User: The target is a bacterial AcrR family transcriptional regulator.

Target sequence: MRADAKRNVDAVLEAAKTAFTMTGVHTPVREIAAMAGVGTGTLYRHFPLRADLVSAVFRRELDACAEAAAALASTYEPIEALERWLAHYVELLSTKRGLITAMHSDAPTYESLTECFQDPLRPALRLLLDNASRAGLIRPDVETDDLLQGVAALCLLNTAQTQRMVALLVAGLRNAPPGPPSTATRPGR

Starting binder sequence: SDEEKEEYVRRLLKLLVRLIKDGNEYAFEVLEALLEQSRAKDSRFSRRIVTMAEAVKRRVFSSR

Modelled complex:
């Protein structure tokens, strides 16, 4: 791909993301093109259908979410990195649902946004879970798919409490902190 | 589809059962919140979730 064509695609996707956030997925193509500094013909050449633009924006957000895990792992303590990453994942799932709904669940959009979207997220979550378990902070037997799909289930209920429920779920994964000296030891812990 | 959504909920419940059986009160709080939210909605999917979560709750408490 020529460098100027790649810069045009990047500019269009950034403008589209901004427009979708501010005014919605049905923002006129001419406004997106103007925001991106490209002609409408250039935009249509890269994204012939609105669904193509929507899918490309979501793919960019998906990849950013997957890539964020390493940065979070290097910046924050393991539990905080995990919690921050799961907040990004919840936001990604909300974006996905919003895009599907705004496109009236048309088949091209639904299929593009749902097909294998968790694949790049598995190694991202695995990194964060392994960091936390090697530090002794969470149980070592958490499967990535159980957590990815479990959080997705919480998001499907689409409640104001989703982030709180995710925080409670993460708290449920934690090992008990060392307590003061005690003669009482719970069985099975 | 509802079948895919149901599979996600089944995975969540599987994880919660494991955590609750290990004595984790946070996981029980998630299960209760899931039930409360699902009971507040009036859809076939929400009713299915209530059925599944209630069965899990009964299983966990019957082992006490």
């Amino acid at each position: 791909m020529r460098a100027d064509a790649k810069r045009n695609v990047d500019a269009v996707l950034e403008a589209a993301k901004t427009a979708f956030t501010m005014t919605g997925v049905h923002t006129p193509v001419r406004e997106i093109a103007a925001m991106a500094g490209v002609g409408t013909g250039t935009l249509y050449r890269h994204f012939p259908l609105r669904a193509d633009l929507v899918s490309a924006v979501f793919r960019r957000e998906l990849d950013a979410c997957a890539e964020a895990a390493a940065a979070l792992a290097s910046t924050y303590e393991p539990i905080e990195a995990l919690e921050r990453w799961l907040a990004h994942y919840v936001e990604l799932l909300s974006t996905k649902r919003g895009l599907i709904t705004a496109m009236h669940s048309d088949a091209p959009t639904y299929e593009s946004l749902t097909e294998c979207f968790q694949d790049p997220l598995r190694p991202a979550l695995r990194l964060l879970l392994d960091n936390a378990s090697r530090a002794g902070l969470i149980r070592p037997d958490v499967e990535t798919d159980d957590l990815l799909q479990g959080v997705a289930a919480l998001c499907l209920l689409n409640t104001a409490q989703t982030q709180r429920m995710v925080a409670l779920l993460v708290a449920g994964l934690r090992n008990a902190p060392p307590g003061p000296p005690s003669t009482a030891t719970r069985p099975g812990r | 589809s509802d079948e895919e959504k149901e599979e996600y909920v089944r995975r969540l419940l599987k994880l919660l059962v494991r955590l609750i059986k290990d004595g984790n009160e946070y996981a029980f709080e998630v299960l209760e919140a899931l039930l409360e939210q699902s009971r507040a909605k009036d859809s076939r999917f929400s009713r299915r979730i209530v059925t599944m979560a209630e069965a899990v709750k009964r299983r966990v408490f019957s082992s006490r």

All structures and binding effects discussed here are computed predictions, not measurements.

What does L12→V in the binder's first helix do?

Expert: The predicted effect is strongly negative. L12 nestles against the target's G150, A153 and L154, whereas the valine variant has no reliably placed complex. Glycine and alanine leave room on a helix surface, and valine is probably too short to fill it. The starting design remains the parent sequence.

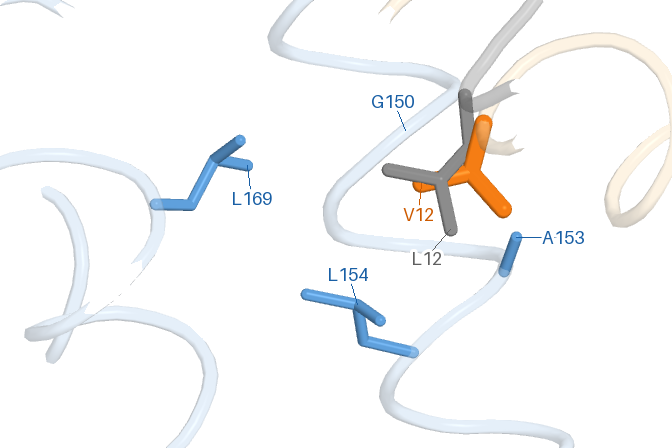
L12→V near the target's G150, A153, L154 and L169, with the old side chain gray, the new one orange and target residues blue. In every panel, a dashed line is a polar contact in that particular model; the description keeps to bonds found in a majority of the models.

User: What about R11→E with K14→R?

Expert: This variant ranks far lower and is dropped. The binder's R11 and K14 both form salt bridges with the target's D146. E11 instead brings a negative charge beside it, and R14 finds no stable partner. The binder's R18 picks up D146, but apparently cannot compensate. Repulsion is a plausible cause, though neither replacement is tested alone.

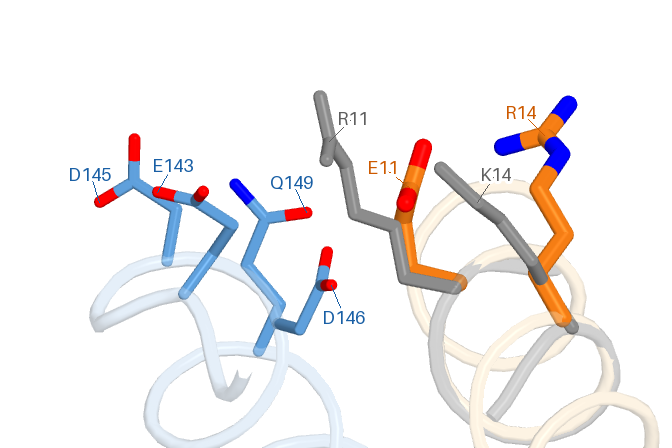
R11→E and K14→R near the target's E143, D145, D146 and Q149.

User: And R11→S with D22→L?

Expert: The pair is inferior by the score, so the parent sequence stays. S11 retains a hydrogen bond to the target's Q149 but loses the salt bridge to D146, which the binder's R18 takes up. L22 touches the target's R139 without aspartate's charge pairing. Either lost bridge could contribute.

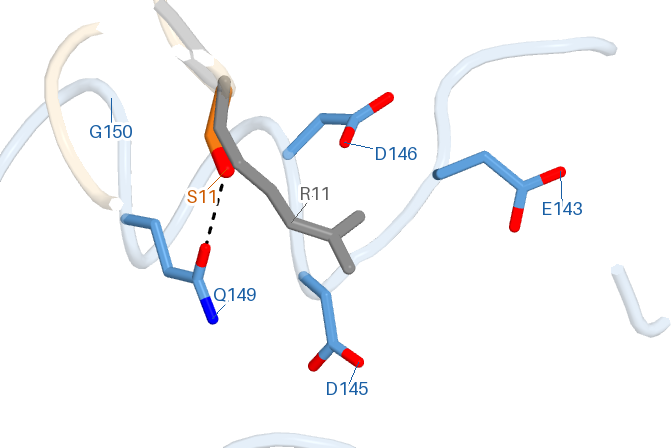
R11→S near the target's D145, D146, Q149 and G150.

User: How does E7→T with L12→N fare?

Expert: It ranks much lower and is set aside. The binder's E7 only grazes the target's Q149, while L12 fills a nonpolar spot that should suit asparagine's amide poorly. That makes position 12 the likelier cause, but the variant's binding geometry is too uncertain to show new contacts.

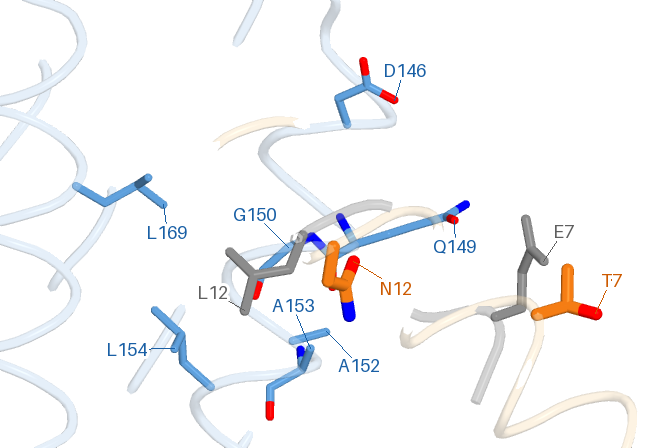
E7→T and L12→N, overlaid on the parent sequence's pose, near the target's Q149, G150, A153 and L154.

User: What happens with A33→L and L34→A in the second helix?

Expert: The predicted effect is positive, and this variant becomes the parent sequence. A33 meets only the target's M165, while leucine reaches R164 too. Next door, alanine gives up most of L34's contact with the target's L157. The added coverage at 33 may outweigh that loss, although the replacements are not separated.

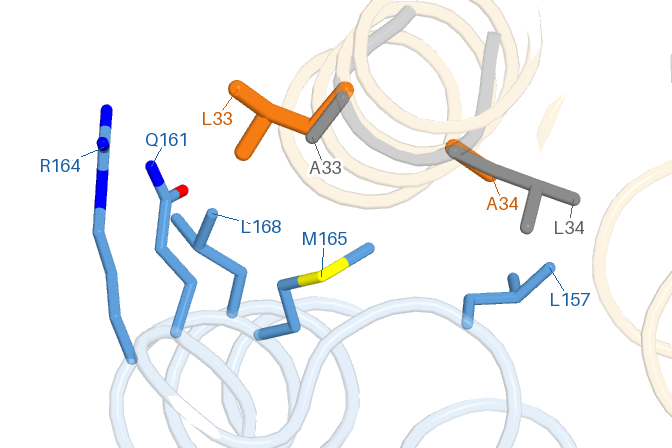
A33→L and L34→A near the target's L157, R164, M165 and L168.

User: What does L12→T do?

Expert: Threonine is far inferior by the score and is not kept. Leucine's fit against the target's G150, A153 and L154 gives way to an uncertain pose. Threonine is shorter, more polar and branched near the backbone, all plausible drawbacks in a helix facing a nonpolar patch.

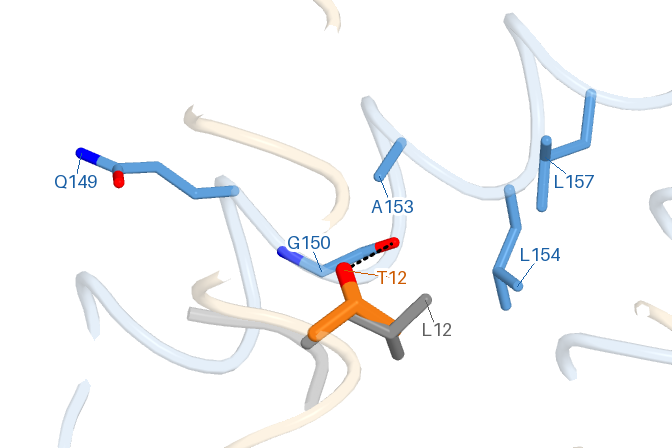
L12→T near the target's G150, A153 and L154.

User: And L12→V on the current parent sequence?

Expert: Again the predicted effect is large and negative, with no dependable placement of the binder, so leucine stays. Since valine is nonpolar too, hydrophobicity alone seems insufficient. The target's G150, A153 and L154 probably call for leucine's reach and shape.

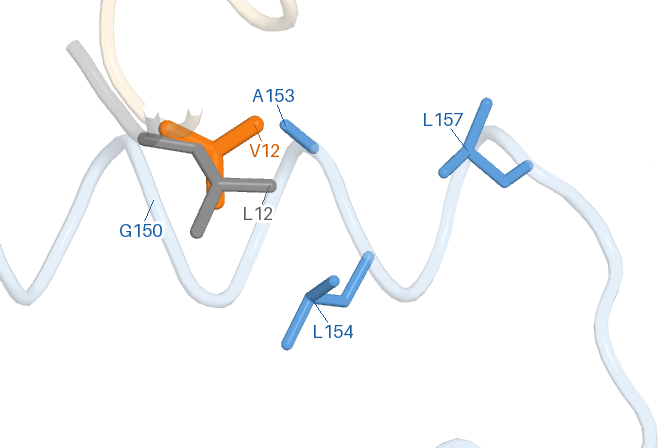
L12→V near the target's G150, A153, L154 and L157.

User: What about E4→D with N24→D?

Expert: The variant ranks far lower and is discarded. The shorter D4 loses the hydrogen bond E4 makes to the target's Y110. In the binder's loop, N24 hydrogen-bonds to the backbone of the target's G172; D24 stays close but loses that bond, presumably because its side chain cannot donate one. Either loss may matter.

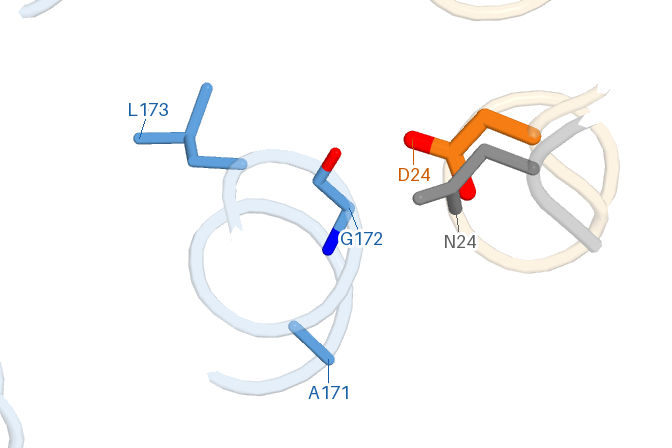
N24→D near the target's A171, G172 and L173.

User: What does S46→A in the third helix do?

Expert: It is superior by the score and becomes the parent sequence. Neither residue contacts the target consistently, so direct contacts do not explain this. Alanine favors helices and may steady the binder. Elsewhere, the binder's F45 gains the target's L156, L15 gains L147, and R11 pairs with E143. The binder's E4 and R11 lose their hydrogen bonds to Y110 and Q149, and L19 leaves G172.

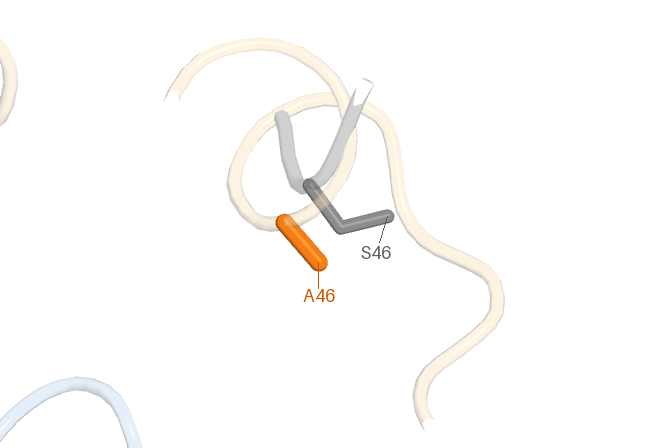
S46→A, with no target residue near enough to be drawn.

User: How about L15→F with L33→I?

Expert: The predicted effect is strongly negative, leaving the parent sequence unchanged. F15 still touches the target's D146 and L169 but trades L147 for L173. I33 keeps M165 and loses R164. The binder's R11 and K14 also lose some contact around D146. The bulky ring may disturb the first helix's seating, but isoleucine could share responsibility.

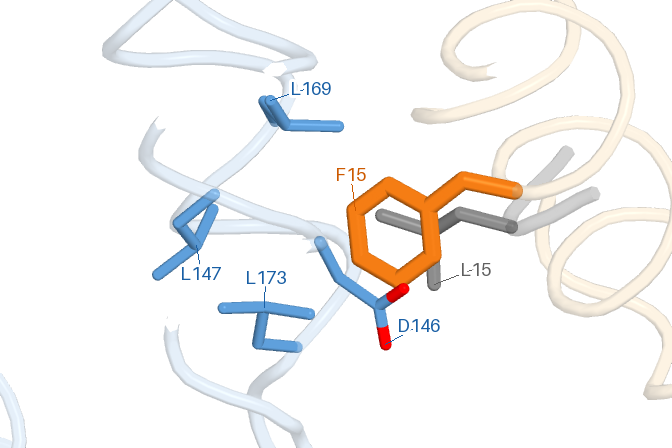
L15→F near the target's D146, L147, L169 and L173.

User: And A34→F with I49→A?

Expert: This variant ranks higher and takes over as the parent sequence. A34 hardly reaches the target, whereas phenylalanine lies against its L154 and L157. A49 gives up isoleucine's contact with L157, which the binder's F45 now also touches. The ring plausibly covers this nonpolar patch better, perhaps using room freed at 49, so the credit belongs to the pair.

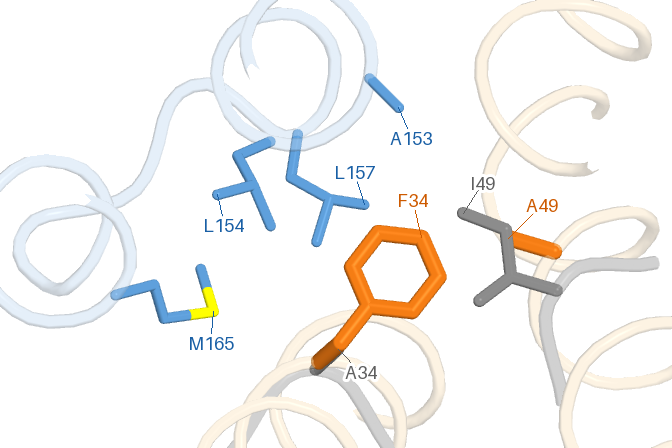
A34→F and I49→A near the target's A153, L154, L157 and M165.

User: What comes of L19→P with Y26→E?

Expert: It ranks lower and is not carried forward. P19 keeps the target's R139 but loses L173, and proline may distort the helix, consistent with neighboring R18 losing contacts to the target's D141. Y26 covers the target's L168, A171 and G172; glutamate misses G172 and puts a charge on a largely nonpolar surface. Both could contribute.

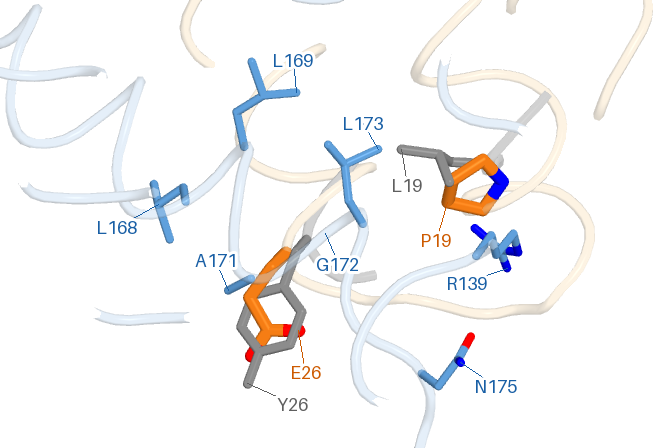
L19→P and Y26→E near the target's R139, L168, A171, G172 and L173.

User: What does L33→Y do?

Expert: The predicted effect is about neutral, and the parent sequence keeps leucine. Tyrosine leaves the target's R164, retains M165, reaches L154, L157 and Q161, and hydrogen-bonds to T159. However, the binder's F34 loses L154, V30 loses L169 and Y8 loses L156. The ring seems to redistribute contacts without a net benefit.

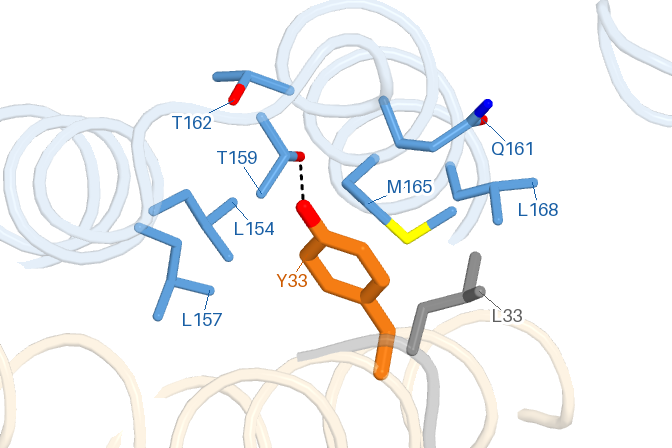
L33→Y near the target's L154, L157, T159, Q161 and M165.

User: And D22→S with F34→L?

Expert: This variant is inferior by the score and is dropped. S22 makes a hydrogen bond to the target's R139 in place of a salt bridge. L34 keeps the target's L157 but exchanges L154 for M165, and the binder's Q37 loses its hydrogen bond to T159. Lost charge pairing or the smaller side chain at 34 could be responsible.

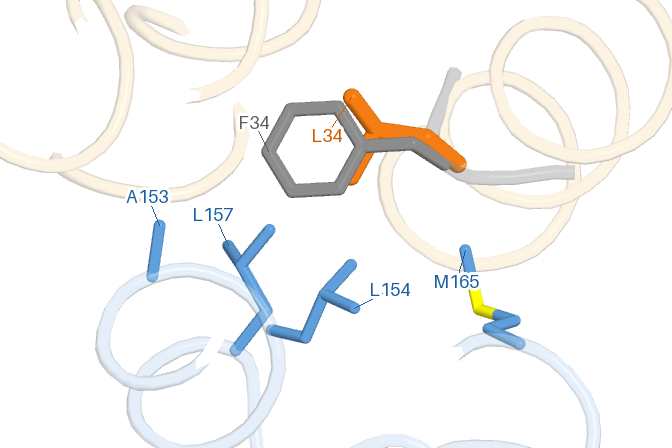
F34→L near the target's A153, L154, L157 and M165.

User: What about E7→V with R18→N?

Expert: It ranks about level with the parent sequence, which is retained. Either residue at 7 only brushes the target's Q149. N18 loses arginine's salt bridge and backbone hydrogen bond to the target's D141, but also removes a positive charge beside the target's R139. Those effects may cancel.

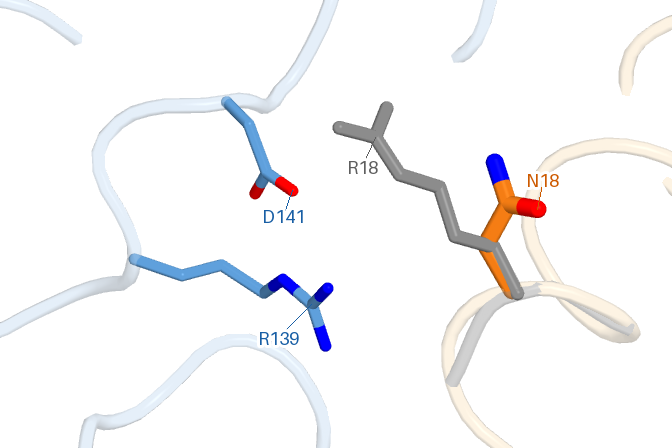
R18→N near the target's R139 and D141.

User: Which design is best overall, and what does this target want?

Expert: The best carries A33→L, L34→F, S46→A and I49→A. It ranks far higher than the start, with a confidently predicted interface.

Final binder sequence: SDEEKEEYVRRLLKLLVRLIKDGNEYAFEVLELFLEQSRAKDSRFARRAVTMAEAVKRRVFSSR

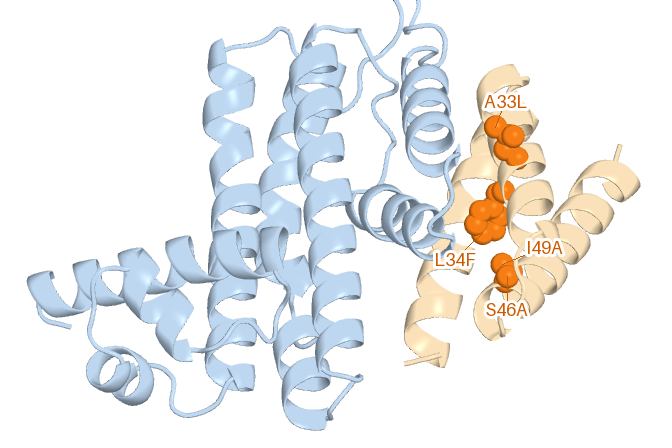
The final complex, with the target pale blue, the binder pale orange and side chains that differ from the start as orange spheres.

The predictions favor a nonpolar core with complementary charges at its edge. The clearest preference is binder L12 against the target's G150, A153 and L154. Leucine or tyrosine suits binder position 33 beside the target's M165, and F34, together with A49, suits the target's L154 and L157. Alanine is favored over serine at 46, probably indirectly. Binder Y8 also lies along the target's Q149 to L156, though it is never varied.

Paired replacements give less certain support for positive binder residues R11 and K14 by the target's D146, negative D22 by R139, a hydrogen-bond donor at 24 for G172, leucines at 15 and 19, and Y26 over L168 to G172. Binder positions 7 and 18 appear more tolerant.

Above all, the predictions argue against shorter or polar side chains at binder position 12. More tentatively, they disfavor acids at 11, 24 or 26, phenylalanine at 15 and proline at 19.